# Reading an Interface: A Minibinder Against FliT

## The starting design and how it sits

The target is FliT, a flagellar protein from Clostridium beijerinckii; the sequence used may be a single domain of it.

Target sequence: MELYEYLDNYKEMTLQLISKVNEDNDINELLDQRAKILDEIKKINFYKEEINENKEVISIFELDKKLEILLKKKKAEVKKQIDIIRKNREARKKYNGINGNLKIFSAKG

The binder is a 64-residue minibinder built from three helices.

Starting binder sequence: PPFSDFLRFFLSYANKDSADLLAGLLNGEIDDDDIEDLIDEAVDAIIDPMEEFVEPFSDAIGSS

Folding the sequences together gives this model.
Amino acid sequence: MELYEYLDNYKEMTLQLISKVNEDNDINELLDQRAKILDEIKKINFYKEEINENKEVISIFELDKKLEILLKKKKAEVKKQIDIIRKNREARKKYNGINGNLKIFSAKG
Amino acid sequence: PPFSDFLRFFLSYANKDSADLLAGLLNGEIDDDDIEDLIDEAVDAIIDPMEEFVEPFSDAIGSS
Repeated sequence: MELYEYLDNYKEMTLQLISKVNEDNDINELLDQRAKILDEIKKINFYKEEINENKEVISIFELDKKLEILLKKKKAEVKKQIDIIRKNREARKKYNGINGNLKIFSAKG
Repeated sequence: PPFSDFLRFFLSYANKDSADLLAGLLNGEIDDDDIEDLIDEAVDAIIDPMEEFVEPFSDAIGSS
């Protein structure tokens, strides 16, 4: 497979990733496929003359940047979810201690 | 739907035992900081190869 075919596949996968992340869809398989393509590209010794002023490569950079921004936004959302989970867990620990003491203190039934 | 869709995704991307990690997070059996580190690592694992890939092309594209 030629370098440009790998780049075209990488571009298409990145476009699909952006779409799927925006829709909150599972992207696991697509990421695996894209990672394999990236590994193949890394094995290719390409010359700067072959890619100089390549519009497809420029387009890939722009799409990768868009995906990065989107993923960082999703990361921030997930960290907020973890904060909520932590606060709920700490509240449960505090409640369980109080609930246990209240049962002992209220042992009239 | 549960707010865990991308949480579950990021954990599964970082570690194939994502269901166990999520359960441990909910029960407090896993340190929250460790979970956040796994999420950071998952996002970096997606982004870093893109940046590493860009560097050689930047020289070829740019008139640096």

Every structure here is a computer model, and every effect on binding is a calculated estimate, not a laboratory measurement. Whether any of these designs really binds is unknown.

In the starting model, the binder's helix 1 lies near the target's D24-N28 stretch and reaches K74, K75 and V78. The loop before it (F3) and helix 2 (L25, L26) rest against target I82 and I85. Helix 3 is the long one. Its first half places D32 and D40 beside target R89, K75 and K79, in salt bridges. Its second half sends M50, F53, V54 and F57 into a greasy region that includes target L7, L38, I41, I51 and F61.

Each step below tries one or two edits on the working design, the best version so far. Try to guess each outcome before reading the answer.

## The first loop and helix 2

Q: Step 1 makes the edit S4->D in the binder's first loop. Does an acid suit this spot?

A: Computed binding stays about level, so the working design is unchanged. The original serine only grazes target Q81. The aspartate sits near target D24 and E77, both also negative, so it probably has little to gain there. Farther away, binder D59 loses its salt bridge with target K48.

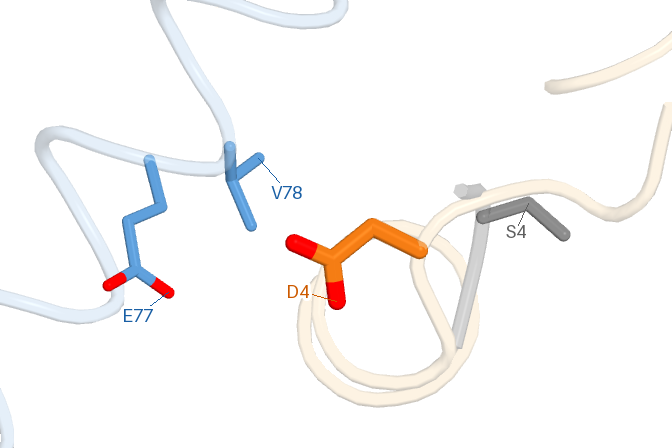
Close-up of S4->D, with the old binder laid onto the new pose and target E77 and V78 drawn; the old side chain is gray, the new one orange and the target's residues blue. Throughout, dashed lines are the polar contacts of just the one model drawn; the text follows the consensus of the predictions, so the two can differ.

Q: Step 2 pairs F3->L in the loop with L26->R in helix 2. What does the pair do?

A: No clear change is predicted, and neither edit is kept. L3 still rests on target I85 but loses Q81. R26 also stays against I85, while its backbone gains a hydrogen bond to target R92. Both new side chains can still offer some greasy surface to I85, which may be why little changes.

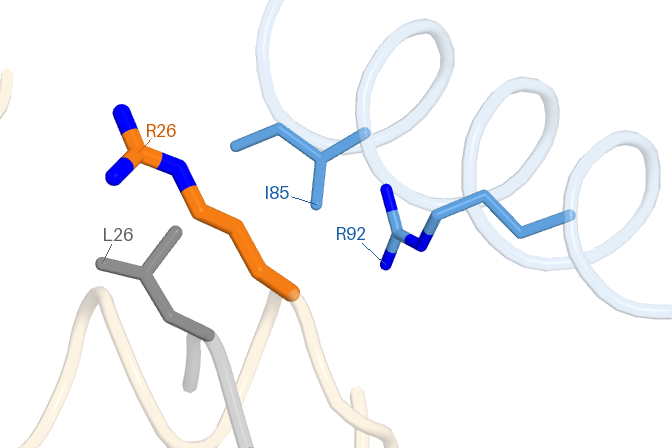
Close-up of L26->R, with target I85 and R92 drawn.

Q: Step 3 puts glutamine at two greasy positions, L26->Q in helix 2 and I46->Q in helix 3. How does the pair fare?

A: The prediction is roughly even, and the working design stays as it was. Q26 gives up target I85, though its backbone hydrogen-bonds to R92. Q46 keeps target L31 but loses L71. Binder E51 meanwhile gains a salt bridge with target K72, which perhaps offsets the lost greasy contact.

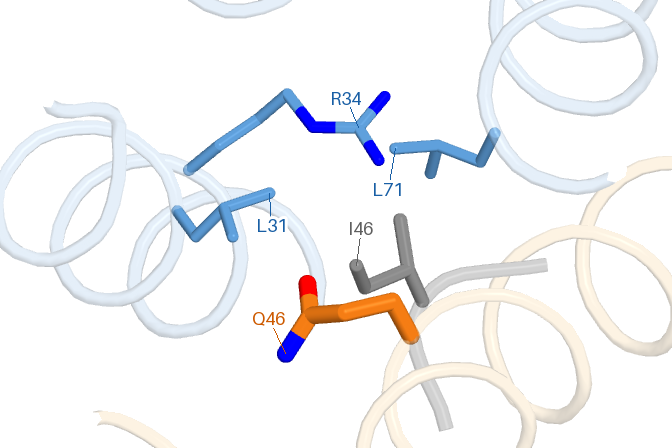
Close-up of I46->Q, with target L31, R34 and L71 drawn.

## Helix 1 and the length of helix 3

Q: Step 4 combines F6->M in helix 1 with E36->S in helix 3. Is the pair expected to help or hurt?

A: It is expected to enhance affinity, and both edits join the working design. F6 touches target V21, D24 and K74; M6 keeps the first two and exchanges K74 for V78. E36 lies against target I82, whereas S36 hydrogen-bonds to K79. Methionine is still greasy and serine is small and polar, so each plausibly suits its new neighbors. The edits come together, so their shares can't be separated.

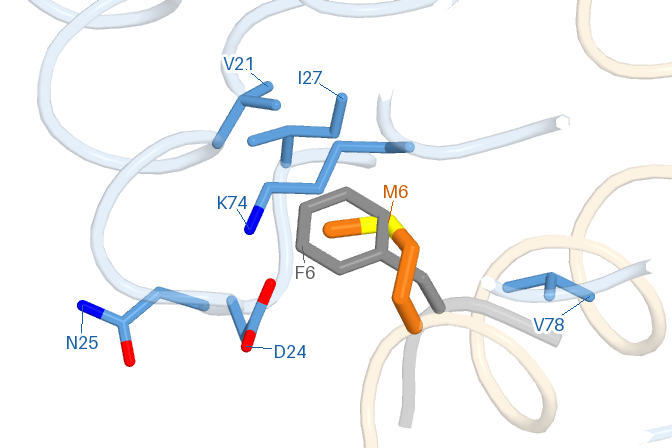
Close-up of F6->M, with target V21, D24, N25, I27, K74 and V78 drawn.

Q: Step 5 edits two aromatic residues late in helix 3, F53->H and F57->Y. Can more polar rings take over?

A: Computed binding goes down, and the phenylalanines stay. F53 nestles among target L7, Y10, L38, I60 and F61; H53 keeps only L38. F57 touches I41, F46, I51, V57 and F61, of which Y57 keeps F46 and F61. The likely reason is that polar groups fit poorly in such greasy surroundings, though the pair doesn't show which edit costs more.

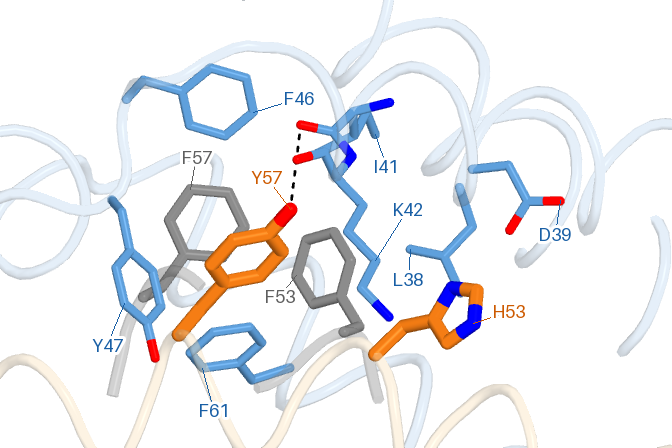
Close-up of F57->Y and F53->H, with target L38, D39, I41, K42, F46, Y47 and F61 drawn.

Q: Step 6 swaps greasy for greasy, F3->I in the loop and I39->L in helix 3. Does shape alone matter?

A: Not detectably: the prediction holds steady, and the edits are dropped. I3 has only marginal contact with target Q81 and I85. L39 keeps V78 and trades K75 for I82. Both positions remain hydrophobic, which fits the small effect.

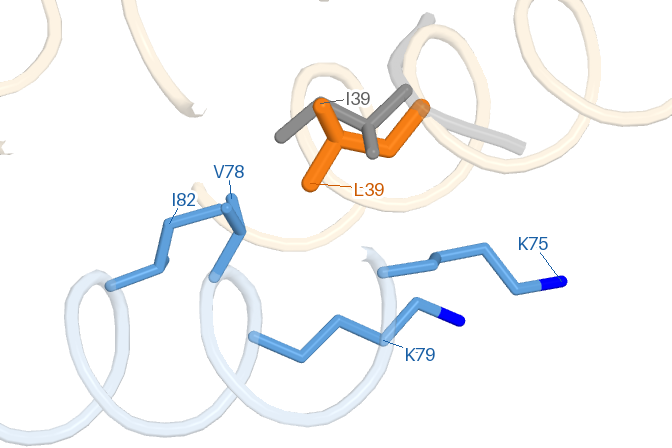
Close-up of I39->L, with target K75, V78, K79 and I82 drawn.

Q: Step 7 lengthens an acid at the start of helix 3, D32->E. Does the extra reach count?

A: It makes no clear difference to predicted affinity, and D32 remains. Either acid forms salt bridges with target R86 and R89 and lies against I82. The same charge meeting the same partners probably explains the tie.

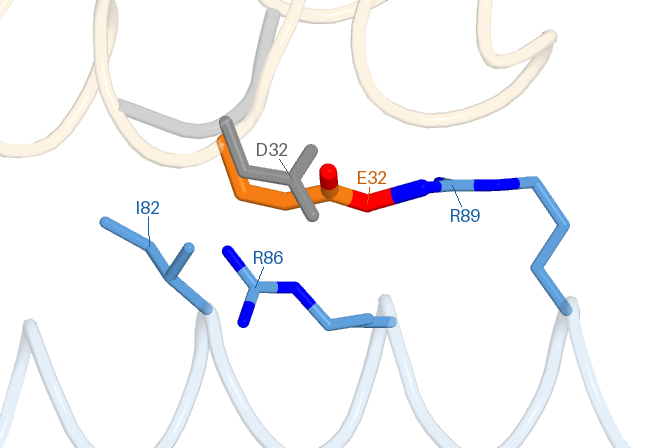
Close-up of D32->E, with target I82, R86 and R89 drawn.

Q: Step 8 joins D5->Y in helix 1 with I39->E in helix 3. What do a new ring and a new charge bring?

A: A predicted loss, so neither is carried forward. Y5 gains a great deal: contact with target D24, N25 and D26, hydrogen bonds to D26 and N28, and a backbone one to D24. But E39 keeps K75 and loses V78, the whole pose shifts, and M6 loses its packing against D24 and V78. A charge replacing a greasy side chain beside V78 may contribute, but the pair leaves the blame shared.

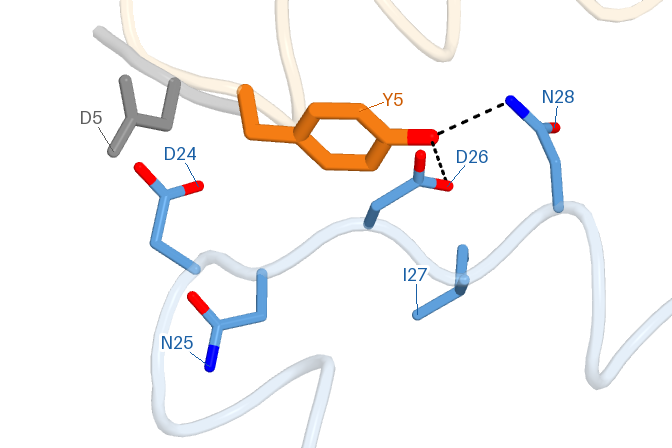
Close-up of D5->Y, with target D24, N25, D26, I27 and N28 drawn.

## The middle helix and the end of helix 3

Q: Step 9 enlarges two helix 3 residues, I35->Y and V54->L. Is bigger better?

A: The pair is expected to reduce affinity, and the working design stands. Locally nothing looks wrong: Y35 still meets target I82, and L54 keeps F61 and adds D64. The losses lie elsewhere, as F53 drops target L7 and I60. Added bulk may disturb the fit, but the contacts don't settle it.

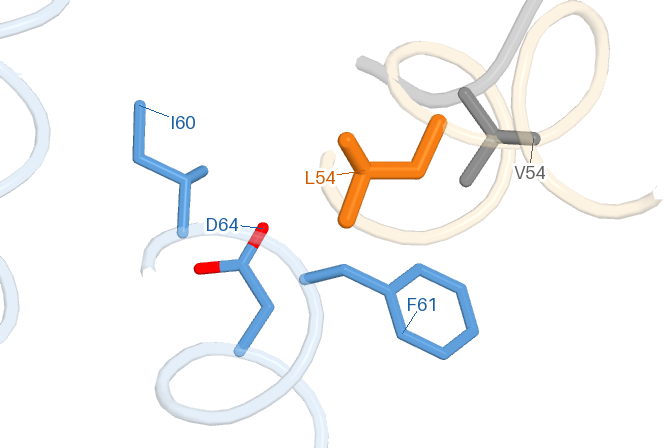
Close-up of V54->L, with target I60, F61 and D64 drawn.

Q: Step 10 makes a single edit in helix 2, L25->R. Can this position carry a charge?

A: Computed binding goes down, and L25 stays. The leucine rests on target I82 and I85, and its backbone hydrogen-bonds to R89. The arginine holds no lasting contact with the target. Losing greasy contact while bringing positive charge toward a positive arginine is a probable cause.

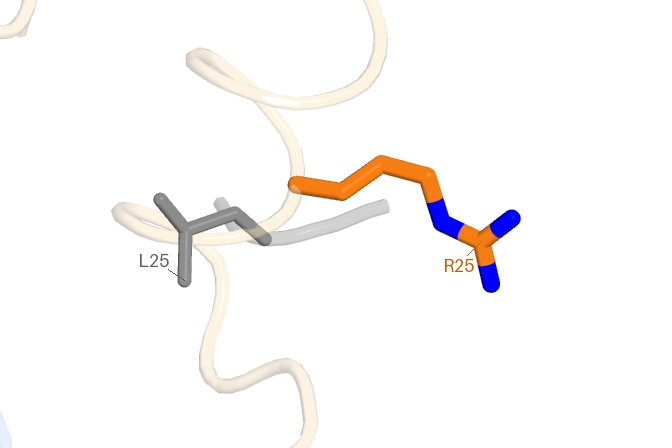
Close-up of L25->R, with the old binder laid onto the new pose; no target residue is close enough to be drawn.

Q: Step 11 turns to the last stretch of helix 3 with S58->I. Does a greasy residue find a partner here?

A: It doesn't, and predicted affinity is essentially unchanged, so S58 remains. Neither side chain settles against the target, which fits the flat result.

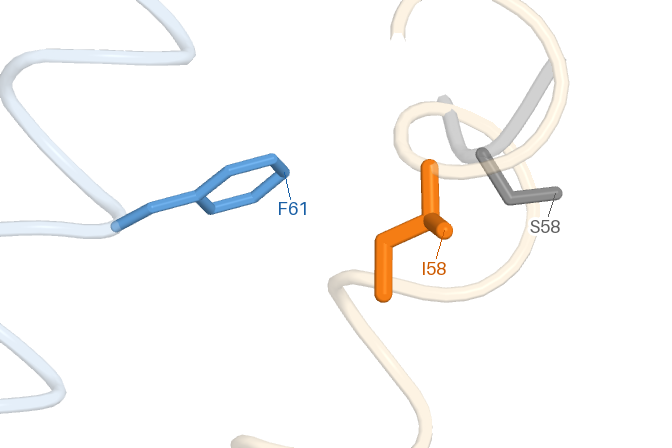
Close-up of S58->I, with target F61 drawn.

## Facing the target's acidic loop

Q: Step 12 returns to helix 1 with F9->H. What does the swap do beside the target's D24-I27 loop?

A: There is a predicted gain, and H9 enters the working design. F9 lies against target I27 and N28. H9 instead touches N25 and D26, and its side chain hydrogen-bonds to the backbone of D24 and D26. A polar ring probably suits this polar loop better than a purely greasy one. The gain comes despite losses elsewhere, including the D59 salt bridge with target K48.

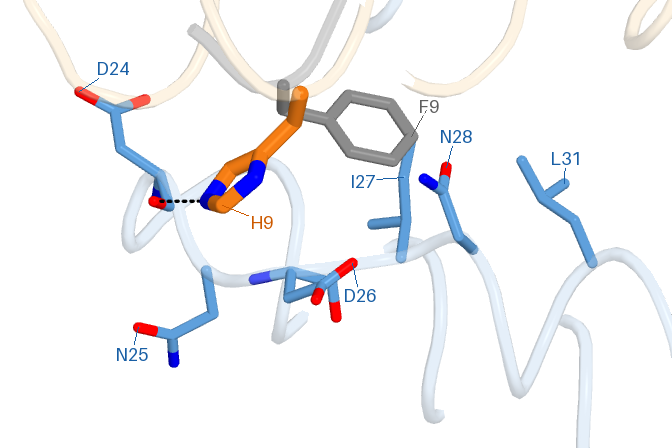
Close-up of F9->H, with target D24, N25, D26, I27, N28 and L31 drawn.

Q: Step 13 tries S58->I again, now alongside H9. Does the new background matter?

A: Apparently not; computed binding is again about level, and the serine stays. Position 58 still has no stable partner on the target, with either residue.

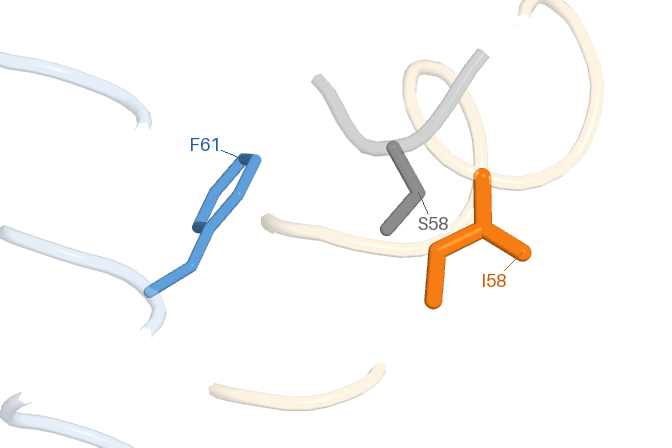
Close-up of S58->I in the H9 background, with target F61 drawn.

Q: Step 14 shortens an acid in helix 3, E51->D. Does it ease the crowding of charge near target E68?

A: No real change is predicted, and E51 is kept. Both acids sit near E68 with the same negative charge, so the unfavorable pairing probably persists.

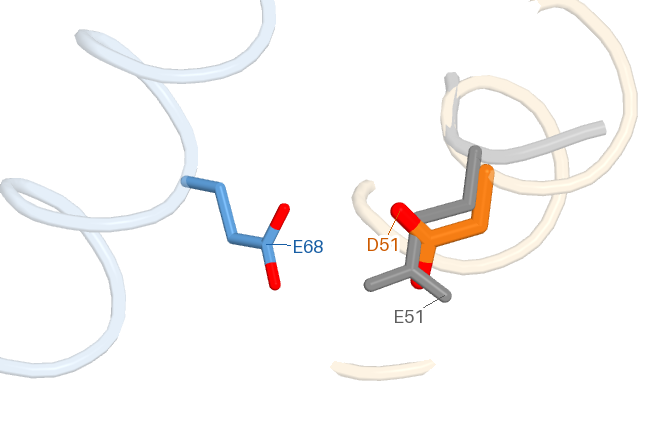
Close-up of E51->D, with target E68 drawn.

## Aromatic positions and helix 2 again

Q: Step 15 pairs F3->Y in the loop with I39->F in helix 3. What do these two rings do together?

A: They bring a large predicted loss, and both are dropped. Y3 keeps target I85 but not Q81, while F39 holds the same K75 and V78 as before. Helix 1 suffers: M6 loses target I27 and V78, and L7 loses I82. The larger ring at 39 may crowd its surroundings, but this pair alone can't prove it.

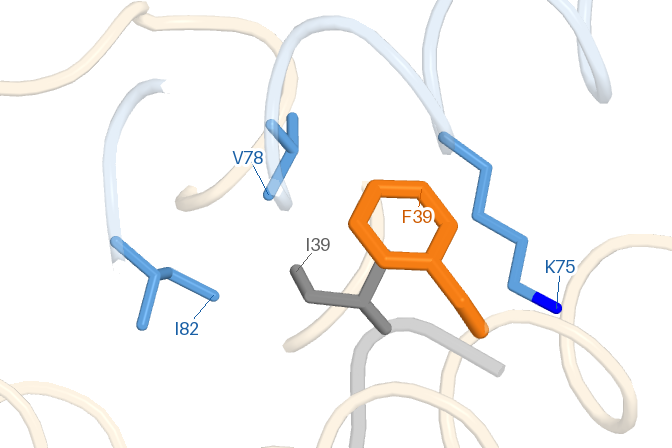
Close-up of I39->F, with target K75, V78 and I82 drawn.

Q: Step 16 tests F57->W, a larger ring late in helix 3. Is there room?

A: The outcome is a near tie, and F57 stays. W57 keeps target I51, drops F46 and V57, and picks up K48 and F61. One large aromatic replaces another, which may be why gains and losses balance.

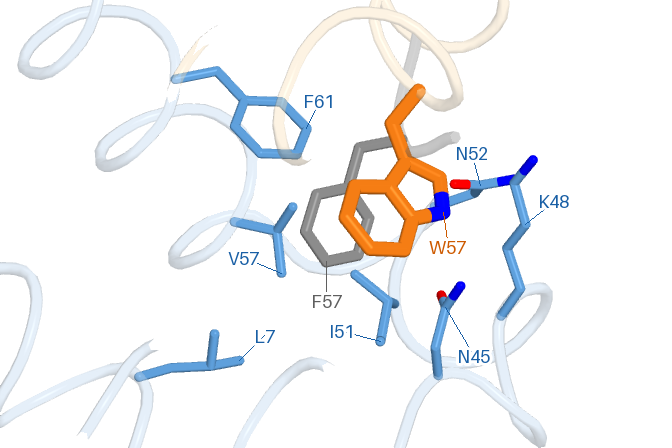
Close-up of F57->W, with target L7, N45, K48, I51, N52, V57 and F61 drawn.

Q: Step 17 goes back to helix 2 with L25->K. How does lysine fare there?

A: It is expected to hurt badly, and the leucine stays. K25 loses target I82 and I85 and ends up near R89, positive beside positive. That clash of charge is a likely factor. The D32 salt bridge with target R86 disappears too.

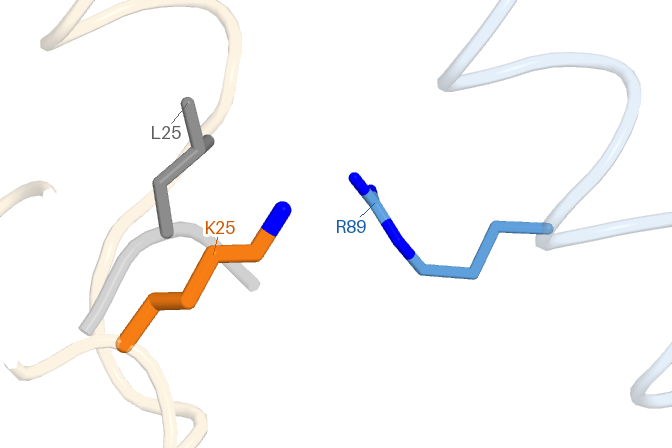
Close-up of L25->K, with the old binder laid onto the new pose and target R89 drawn.

Q: Step 18 makes the edit F53->W in helix 3. Does the greasy pocket accept it?

A: It does, without benefit: predicted affinity barely moves, and F53 is retained. W53 keeps target L7, Y10, L38, I41 and I60, exchanging F46 for F61. Its large aromatic surface probably makes it a fair substitute.

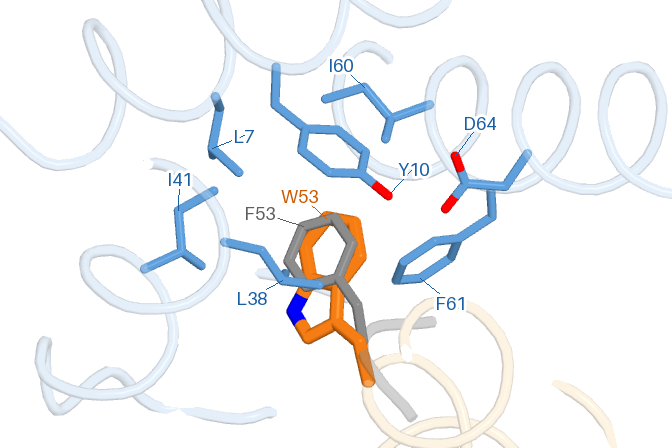
Close-up of F53->W, with target L7, Y10, L38, I41, I60, F61 and D64 drawn.

Q: Step 19 tries F3->Y by itself. What does the tyrosine do alone?

A: Computed binding goes up, and Y3 joins the working design. The ring touches target Q81 and I85 just as F3 did, so the contacts don't explain the gain; the added polar group may suit Q81. Step 15 began from the same working design, so its loss follows from I39->F, or from that edit's combination with Y3.

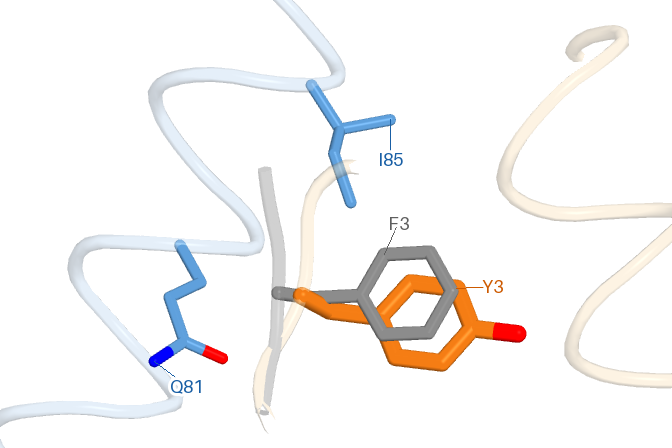
Close-up of F3->Y, with target Q81 and I85 drawn.

## The finished design

The overall best is the version with Y3, M6, H9 and S36, a large predicted improvement over the start.

Final binder sequence: PPYSDMLRHFLSYANKDSADLLAGLLNGEIDDDDISDLIDEAVDAIIDPMEEFVEPFSDAIGSS

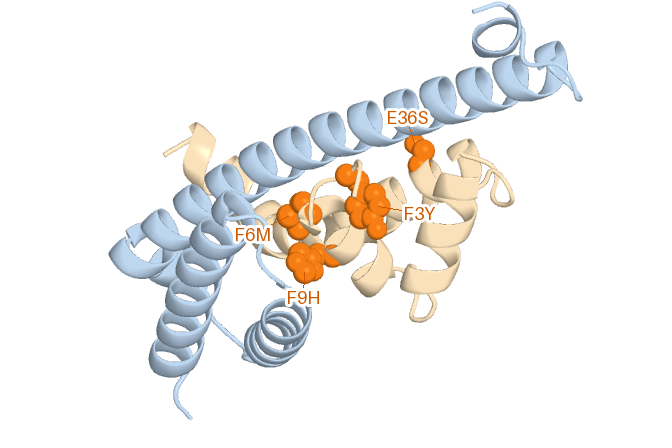
The whole final complex, with the target pale blue, the binder pale orange, and the side chains that differ from the start shown as orange spheres.

## What this target wants from a binder

The predictions favor greasy contact framed by well-placed polar groups. At binder position 25, keep leucine against target I82 and I85; both positive replacements are predicted to hurt, near target R89. At 39, isoleucine or leucine seems suitable, while glutamate and phenylalanine each appear in losing pairs, so the case against them is strong only for phenylalanine, and even there Y3 was present.

At 53 and 57, large greasy rings are favored: tryptophan is tolerated at either, but histidine and tyrosine together lose ground. Near the target's D24-D26 loop, histidine at 9 is the clearest single gain. Tyrosine at 3 also helps alone, for reasons the contacts leave open. M6 and S36 help as a pair, with the credit unassigned.

An acid at 32, of either length, suits target R86 and R89, and D40 faces K75 and K79 in the same way, though it was never varied. Position 58 offers little to work with. Avoid positive charge beside the target's arginines, and don't assume that more contacts mean better predicted binding: the tyrosine at 5 made many, in a pair that still lost.